# Exploring a minibinder for LptC

The target is the LPS export ABC transporter periplasmic protein LptC from Bacteria division TA06, possibly a single domain of it.

Target sequence: MWIERSRAEVRCAVFLMAGVLAAAGCSGQGRDREEATAGTPIPDHVIEGFVLVETVSGERRWVLAAERAISYEDANEIYTFDVTIDFYDEEGEHYSRLTAARGTYDSITSDMEAIGEVVVTSDRGAVLETERLRWSNSEARITSNGPVRITKDDAVLTGRGFESDPSLEHISIKEDFRAVTRVSPDGE

Starting binder: QNDRYLTIEASIIDDDLVLKVRKGEDEEVIFLDEEDNEEELEKYLELFNKKLEFDLTIEIRKRR

A model of the two together, with the target as the first chain:
């Protein structure tokens, strides 16, 4: 299946970001010392109760909340812990939630990665579980190259590698596809 | 004769896509390299799509 570029340059969310980012740059510049403790980089900022909101044309597209976030000077990534991301449609209605143990947010692209016990729960009842998942902000899609399990009602789908929208309505599985469902006892 | 469970599995063996379908005790193996057999996969996916309100697809690598 192909996606035609519709042009508009991916108008999507390239950026009208109105996020609240409290990563006020502490400027340190004593980088030389911090690099000397090579096994464990010291973060420049630690933020408790981190929240970031992405809007497109005045409407929320998603909200990321994390119990803790860490950033490093000169890096474009924010590392988050105990992460929840809520997704909203073009009408501003919530439709899906993602949770994970850890994640990253790329401040240039607004792409995100979720790592560890990743669960996506759609408001229409589908649940996806995997270990690592990426959000492409420009394409508004989630992907993974690892094992995935999707459940809804009495059906279980598994595979390796997937691409989907966050509502789990348009799902593509790459390899090792398996699906099991119960035949309805009152199917008549 | 109720098959309480329907299982489908799609895997690639030697560049061929193979679909296994289990209904109760019966199992069918379908080689999806032929054009008509891709239609069989789509029929089973459509059953899941209709039941679960999904648009579910499987990526099939085109050899060309």
């Amino acid at each position: 299946m192909w996606i035609e570029r519709s042009r508009a340059e991916v108008r999507c969310a390239v950026f009208l970001m109105a996020g609240v980012l409290a990563a006020a740059g502490c400027s340190g510049q004593g980088r030389d010392r911090e690099e000397a403790t090579a096994g464990t980089p010291i973060p420049d900022h630690v933020i408790e109760g981190f929240v970031l909101v992405e809007t497109v044309s005045g409407e929320r597209r998603w909200v990321l909340a994390a119990e803790r976030a860490i950033s490093y000077e000169d890096a474009n990534e924010i590392y988050t812990f105990d992460v929840t991301i809520d997704f909203y449609d073009e009408e501003g209605e919530h439709y899906s939630r993602l949770t994970a143990a850890r994640g990253t947010y790329d401040s240039i692209t607004s792409d995100m990665e979720a790592i560890g016990e990743v669960v996506v729960t759609s408001d229409r009842g589908a649940v996806l579980e995997t270990e690592r998942l990426r959000w492409s902000n420009s394409e508004a899609r989630i992907t993974s190259n690892g094992p995935v399990r999707i459940t809804k009602d009495d059906a279980v789908l598994t595979g390796r590698g997937f691409e989907s929208d966050p509502s789990l309505e348009h799902i593509s599985i790459k390899e090792d596809f398996r699906a099991v469902t119960r035949v309805s006892p009152d199917g008549e | 004769q109720n098959d309480r469970y329907l299982t489908i599995e799609a895997s690639i063996i030697d560049d061929d896509l193979v679909l296994k379908v289990r209904k109760g005790e019966d199992e069918e193996v379908i080689f999806l390299d032929e054009e008509d057999n891709e239609e069989e996969l789509e029929k089973y996916l459509e059953l899941f799509n209709k039941k679960l309100e999904f648009d579910l697809t499987i990526e099939i690598r085109k050899r060309r």

All structures here are modeled, so every binding effect is a prediction rather than a measurement.

## Design 1: Y5L and F48H

Binder Y5 rests on target V180 and R182, and binder F48 on A179, V180 and T181. How do Y5L and F48H compare with the baseline, the best design so far?

Result: Predicted affinity decreases sharply, and the binder cannot be placed reliably. Lost nonpolar contact is a plausible cause, but either substitution could be responsible.

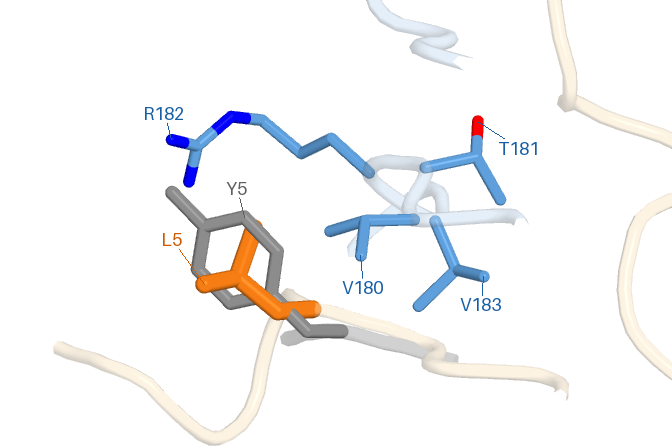
Y5L near target V180 and R182, with the old side chain gray, the new one orange and target residues blue. Only one of the repeated predictions is pictured each time, with dashes for its possible hydrogen bonds; the text counts only contacts that most of the models share.

## Design 2: E59P

Binder E59 pairs its backbone with target I173 and touches K174. What does E59P do?

Result: The calculation disfavors it, leaving the binding geometry uncertain. Proline lacks a backbone NH, which probably disrupts this pairing.

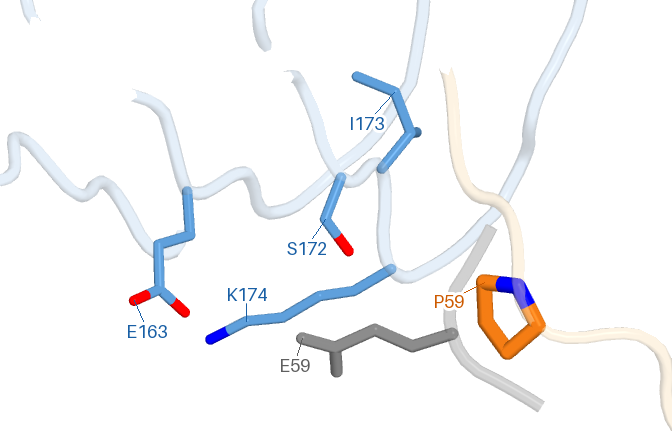
E59P beside target S172, I173 and K174.

## Design 3: L52E

Helical binder residue L52 lies against target K152 and A155, and its backbone hydrogen-bonds to K152. How does L52E fare?

Result: The predicted effect is strongly negative, with no dependable pose. Nearby target D153 and D154 may repel the added carboxylate.

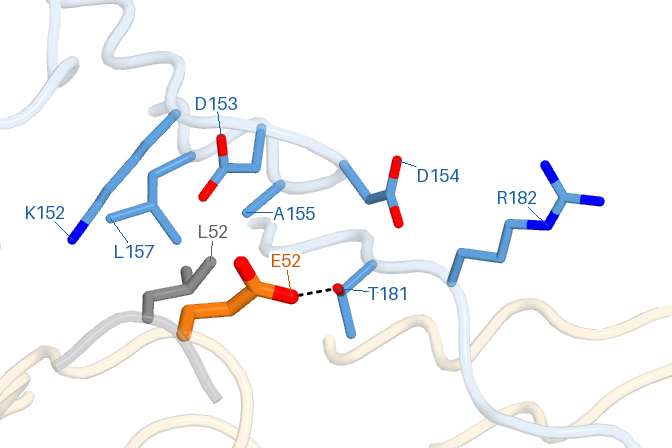
L52E near target K152, D153, D154 and A155.

## Design 4: F54I

Binder loop residue F54 contacts target A126, K152, L157 and I171. What follows from the smaller side chain of F54I?

Result: Predicted affinity increases, and this becomes the baseline. I54 touches target E169, while binder F48 reaches L157 and binder D3 forms a salt bridge with R182. Binder D55 loses its hydrogen bond to H170. Less bulk may let the binder settle differently, though the contacts offer no clear explanation.

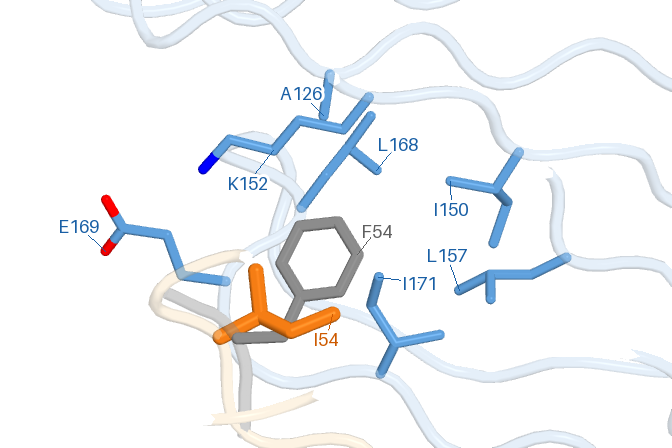
F54I among target K152, L157, E169 and I171.

## Design 5: F48M and L52Y

Binder F48 now covers target L157 and A179 through T181, while L52 meets K152 and A155. What happens with F48M and L52Y?

Result: Predicted affinity is essentially unchanged, so the baseline stays. Y52 hydrogen-bonds to target D154 and T181, but M48 retains only A179. Gains and losses may cancel.

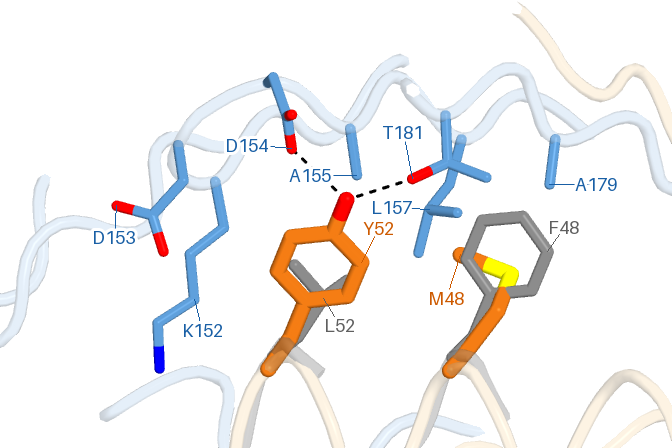
F48M and L52Y near target D154, A179 and T181.

## Design 6: R4Y, L6Y, L56E and T57M

Binder R4 and L6 pair with the target backbone at V183 and T181, and T57 at I171 and I173. Binder L56 sits on L157, I171 and F177. What do R4Y, L6Y, L56E and T57M do together?

Result: The calculation strongly disfavors them and finds no trustworthy placement. Burying E56 among hydrophobic residues is a likely cost, although it is not tested alone.

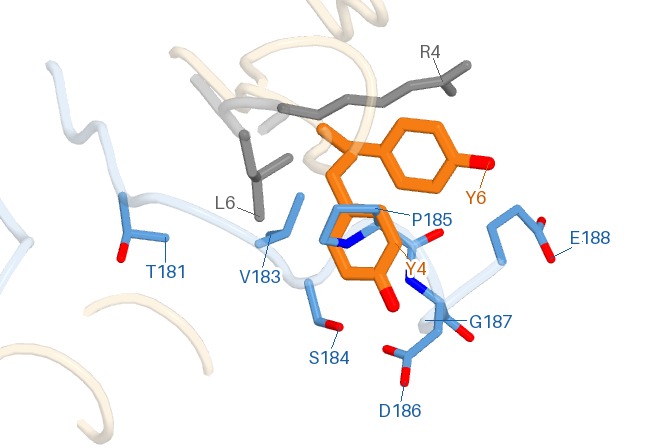
R4Y and L6Y, overlaid on the earlier pose, near target T181, V183 and P185.

## Design 7: L6Q and I8K

Binder L6 and I8 pair with target T181 and A179, and I8 also leans on F177. How do the polar substitutions L6Q and I8K compare?

Result: Predicted affinity decreases greatly, and no convincing complex emerges. This face of the binder strand probably needs nonpolar side chains.

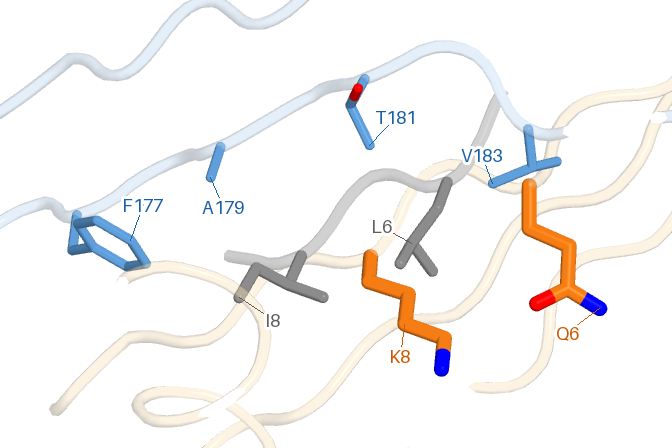
L6Q and I8K, overlaid on the earlier pose, near target F177, A179 and T181.

## Design 8: L45F and K51E

Binder L45 touches target F177, while K51 forms a salt bridge with D154 and contacts T181. What is the effect of L45F with K51E?

Result: The predicted effect is heavily negative, and the pose is unresolved. E51 may repel D154, or F45 may crowd F177.

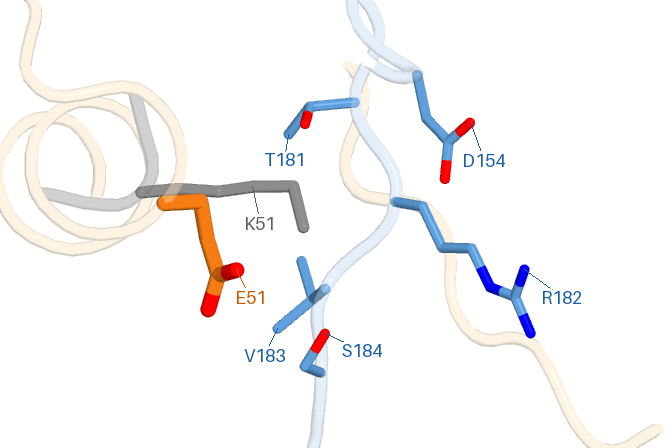
K51E near target D154, T181 and R182.

## Design 9: D3S and K51Q

Binder D3 and K51 form salt bridges with target R182 and D154, respectively. What if D3S and K51Q remove both charges?

Result: The pair is strongly disfavored by the calculation. S3 makes no lasting contact, and Q51 hydrogen-bonds to target T181 and the R182 backbone. These neutral bonds apparently cannot replace the lost charge pairing.

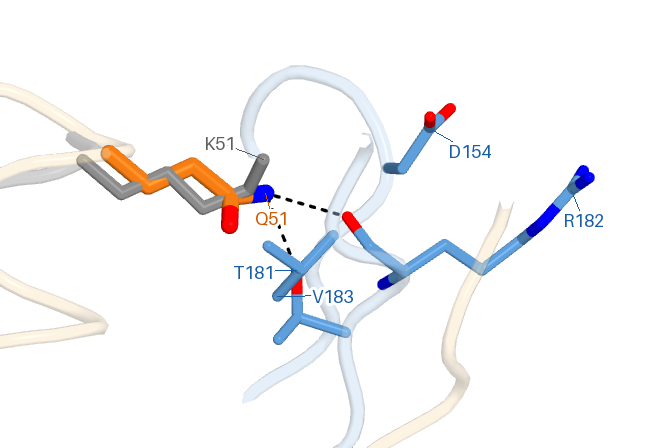
K51Q near target D154, T181 and R182.

## Design 10: E59P

Binder E59 still pairs with target I173 and touches K174. How does E59P behave now that the baseline carries I54?

Result: Predicted affinity decreases steeply, and the binder's position is again uncertain. The missing backbone NH remains a plausible cause.

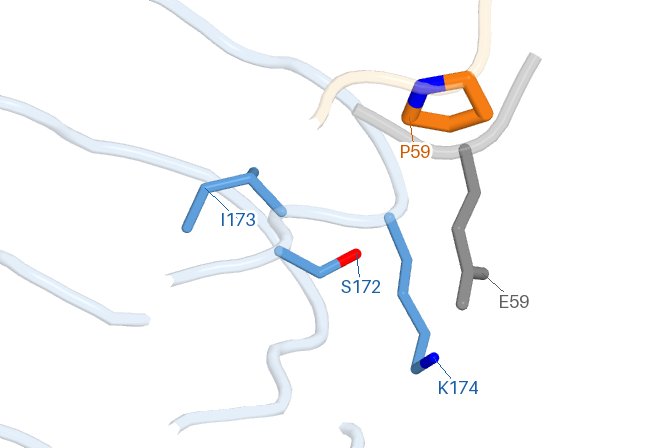
E59P next to target S172, I173 and K174.

## Design 11: A10V and I58V

Binder A10 and I58 both touch target F177, with A10 also bonding to its backbone. What comes of enlarging one and trimming the other through A10V and I58V?

Result: The calculation favors the pair, which joins the baseline. Both valines keep these contacts, and binder T57 gains a hydrogen bond to target S172. The fit around F177 may improve, but neither substitution can be credited separately.

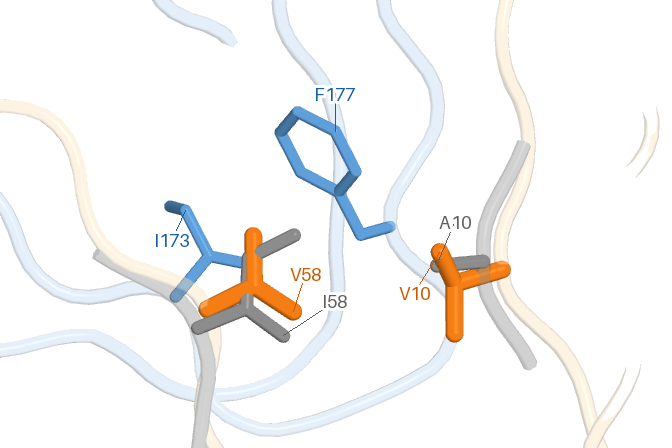
A10V and I58V near target I173 and F177.

## Design 12: V10I, K51Q, I54V and E59N

Binder V10 contacts target F177, K51 pairs with D154, I54 touches E169, and E59 meets I173 and K174. How do V10I, K51Q, I54V and E59N fare?

Result: The predicted effect is markedly negative. I10 and V54 keep their partners, and N59 trades K174 for a hydrogen bond to S172. Q51 loses the D154 salt bridge, a possible cause shared with design 9.

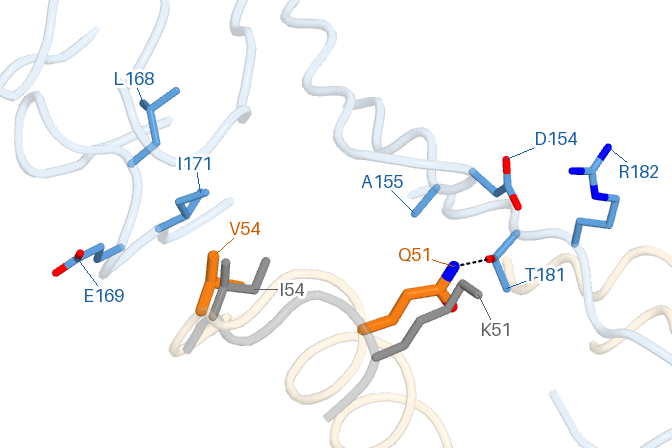
K51Q and I54V near target D154, E169 and T181.

## Design 13: N2S and L6E

Binder N2 has no persistent target contact, while L6 pairs with the backbone of target T181. What do N2S and L6E change?

Result: Predicted affinity decreases substantially. S2 reaches target P185, and the strand slips, pairing E6 with V183 and binder I8 with T181. The shift may keep the new charge from being buried.

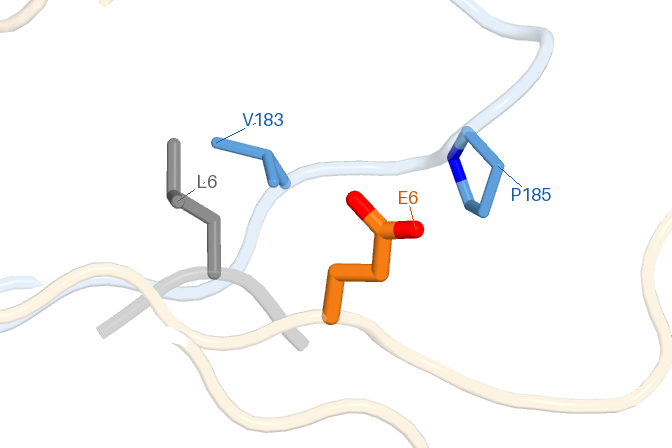
L6E near target V183 and P185, with the old binder overlaid on the new pose.

## Design 14: R4V, Y5E, L56I and E59P

Binder R4 pairs with target V183, Y5 rests on V180 and R182, L56 contacts L157, I171 and F177, and E59 pairs with I173. What happens when R4V, Y5E, L56I and E59P are combined?

Result: The predicted effect is positive, and all four enter the baseline. V4 keeps the backbone pairing, E5 retains V180, and I56 retains L157 and F177. P59 only grazes the target. Valine and isoleucine suit strands and may offset a cost from proline, but the contacts do not explain the gain.

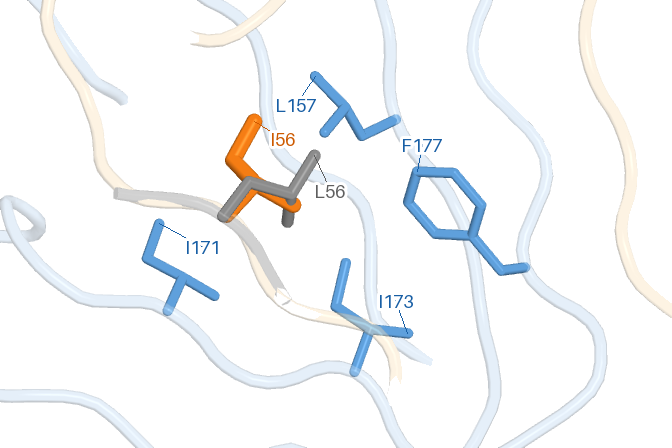
L56I among target L157, I171, I173 and F177.

## Design 15: K51H

Binder K51 forms its salt bridge with target D154 and hydrogen-bonds to T181 and the R182 backbone. What does K51H do alone?

Result: It is heavily disfavored by the calculation, and the baseline stands. H51 hydrogen-bonds to D154 and T181, but the salt bridge and R182 bond disappear. Shorter and mostly neutral, histidine probably lacks the necessary reach and charge.

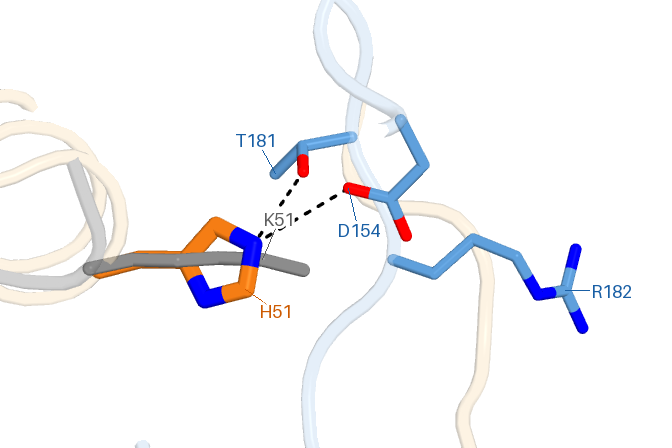
K51H near target D154, T181 and R182.

## What the predictions favor

Design 14 is the best overall, with predicted affinity far above the start. It carries R4V, Y5E, A10V, F54I, L56I, I58V and E59P.

Final binder: QNDVELTIEVSIIDDDLVLKVRKGEDEEVIFLDEEDNEEELEKYLELFNKKLEIDITVPIRKRR

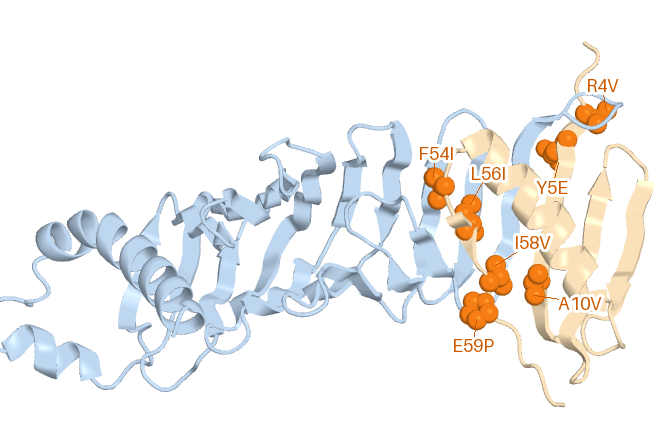
The final complex, with the target pale blue, the binder pale orange and side chains that differ from the start as orange spheres.

The predictions favor backbone pairing along two target strands: binder V4, L6, I8 and V10 with target V183, T181, A179 and F177, and binder D55 and T57 with target E169, I171 and I173.

Between these strands, the models favor nonpolar side chains. Binder I8, V10, L45, I56 and V58 surround target F177, F48 covers A179 through T181, and isoleucine outperforms phenylalanine at binder position 54. At the rim, keep binder K51 opposite target D154, since every design replacing it is strongly disfavored.

Avoid glutamate at binder position 52. Be wary of polar or charged residues at 6, 8 and 56, though that evidence comes from combined substitutions. Proline at 59 is disfavored alone and is carried forward only alongside other changes.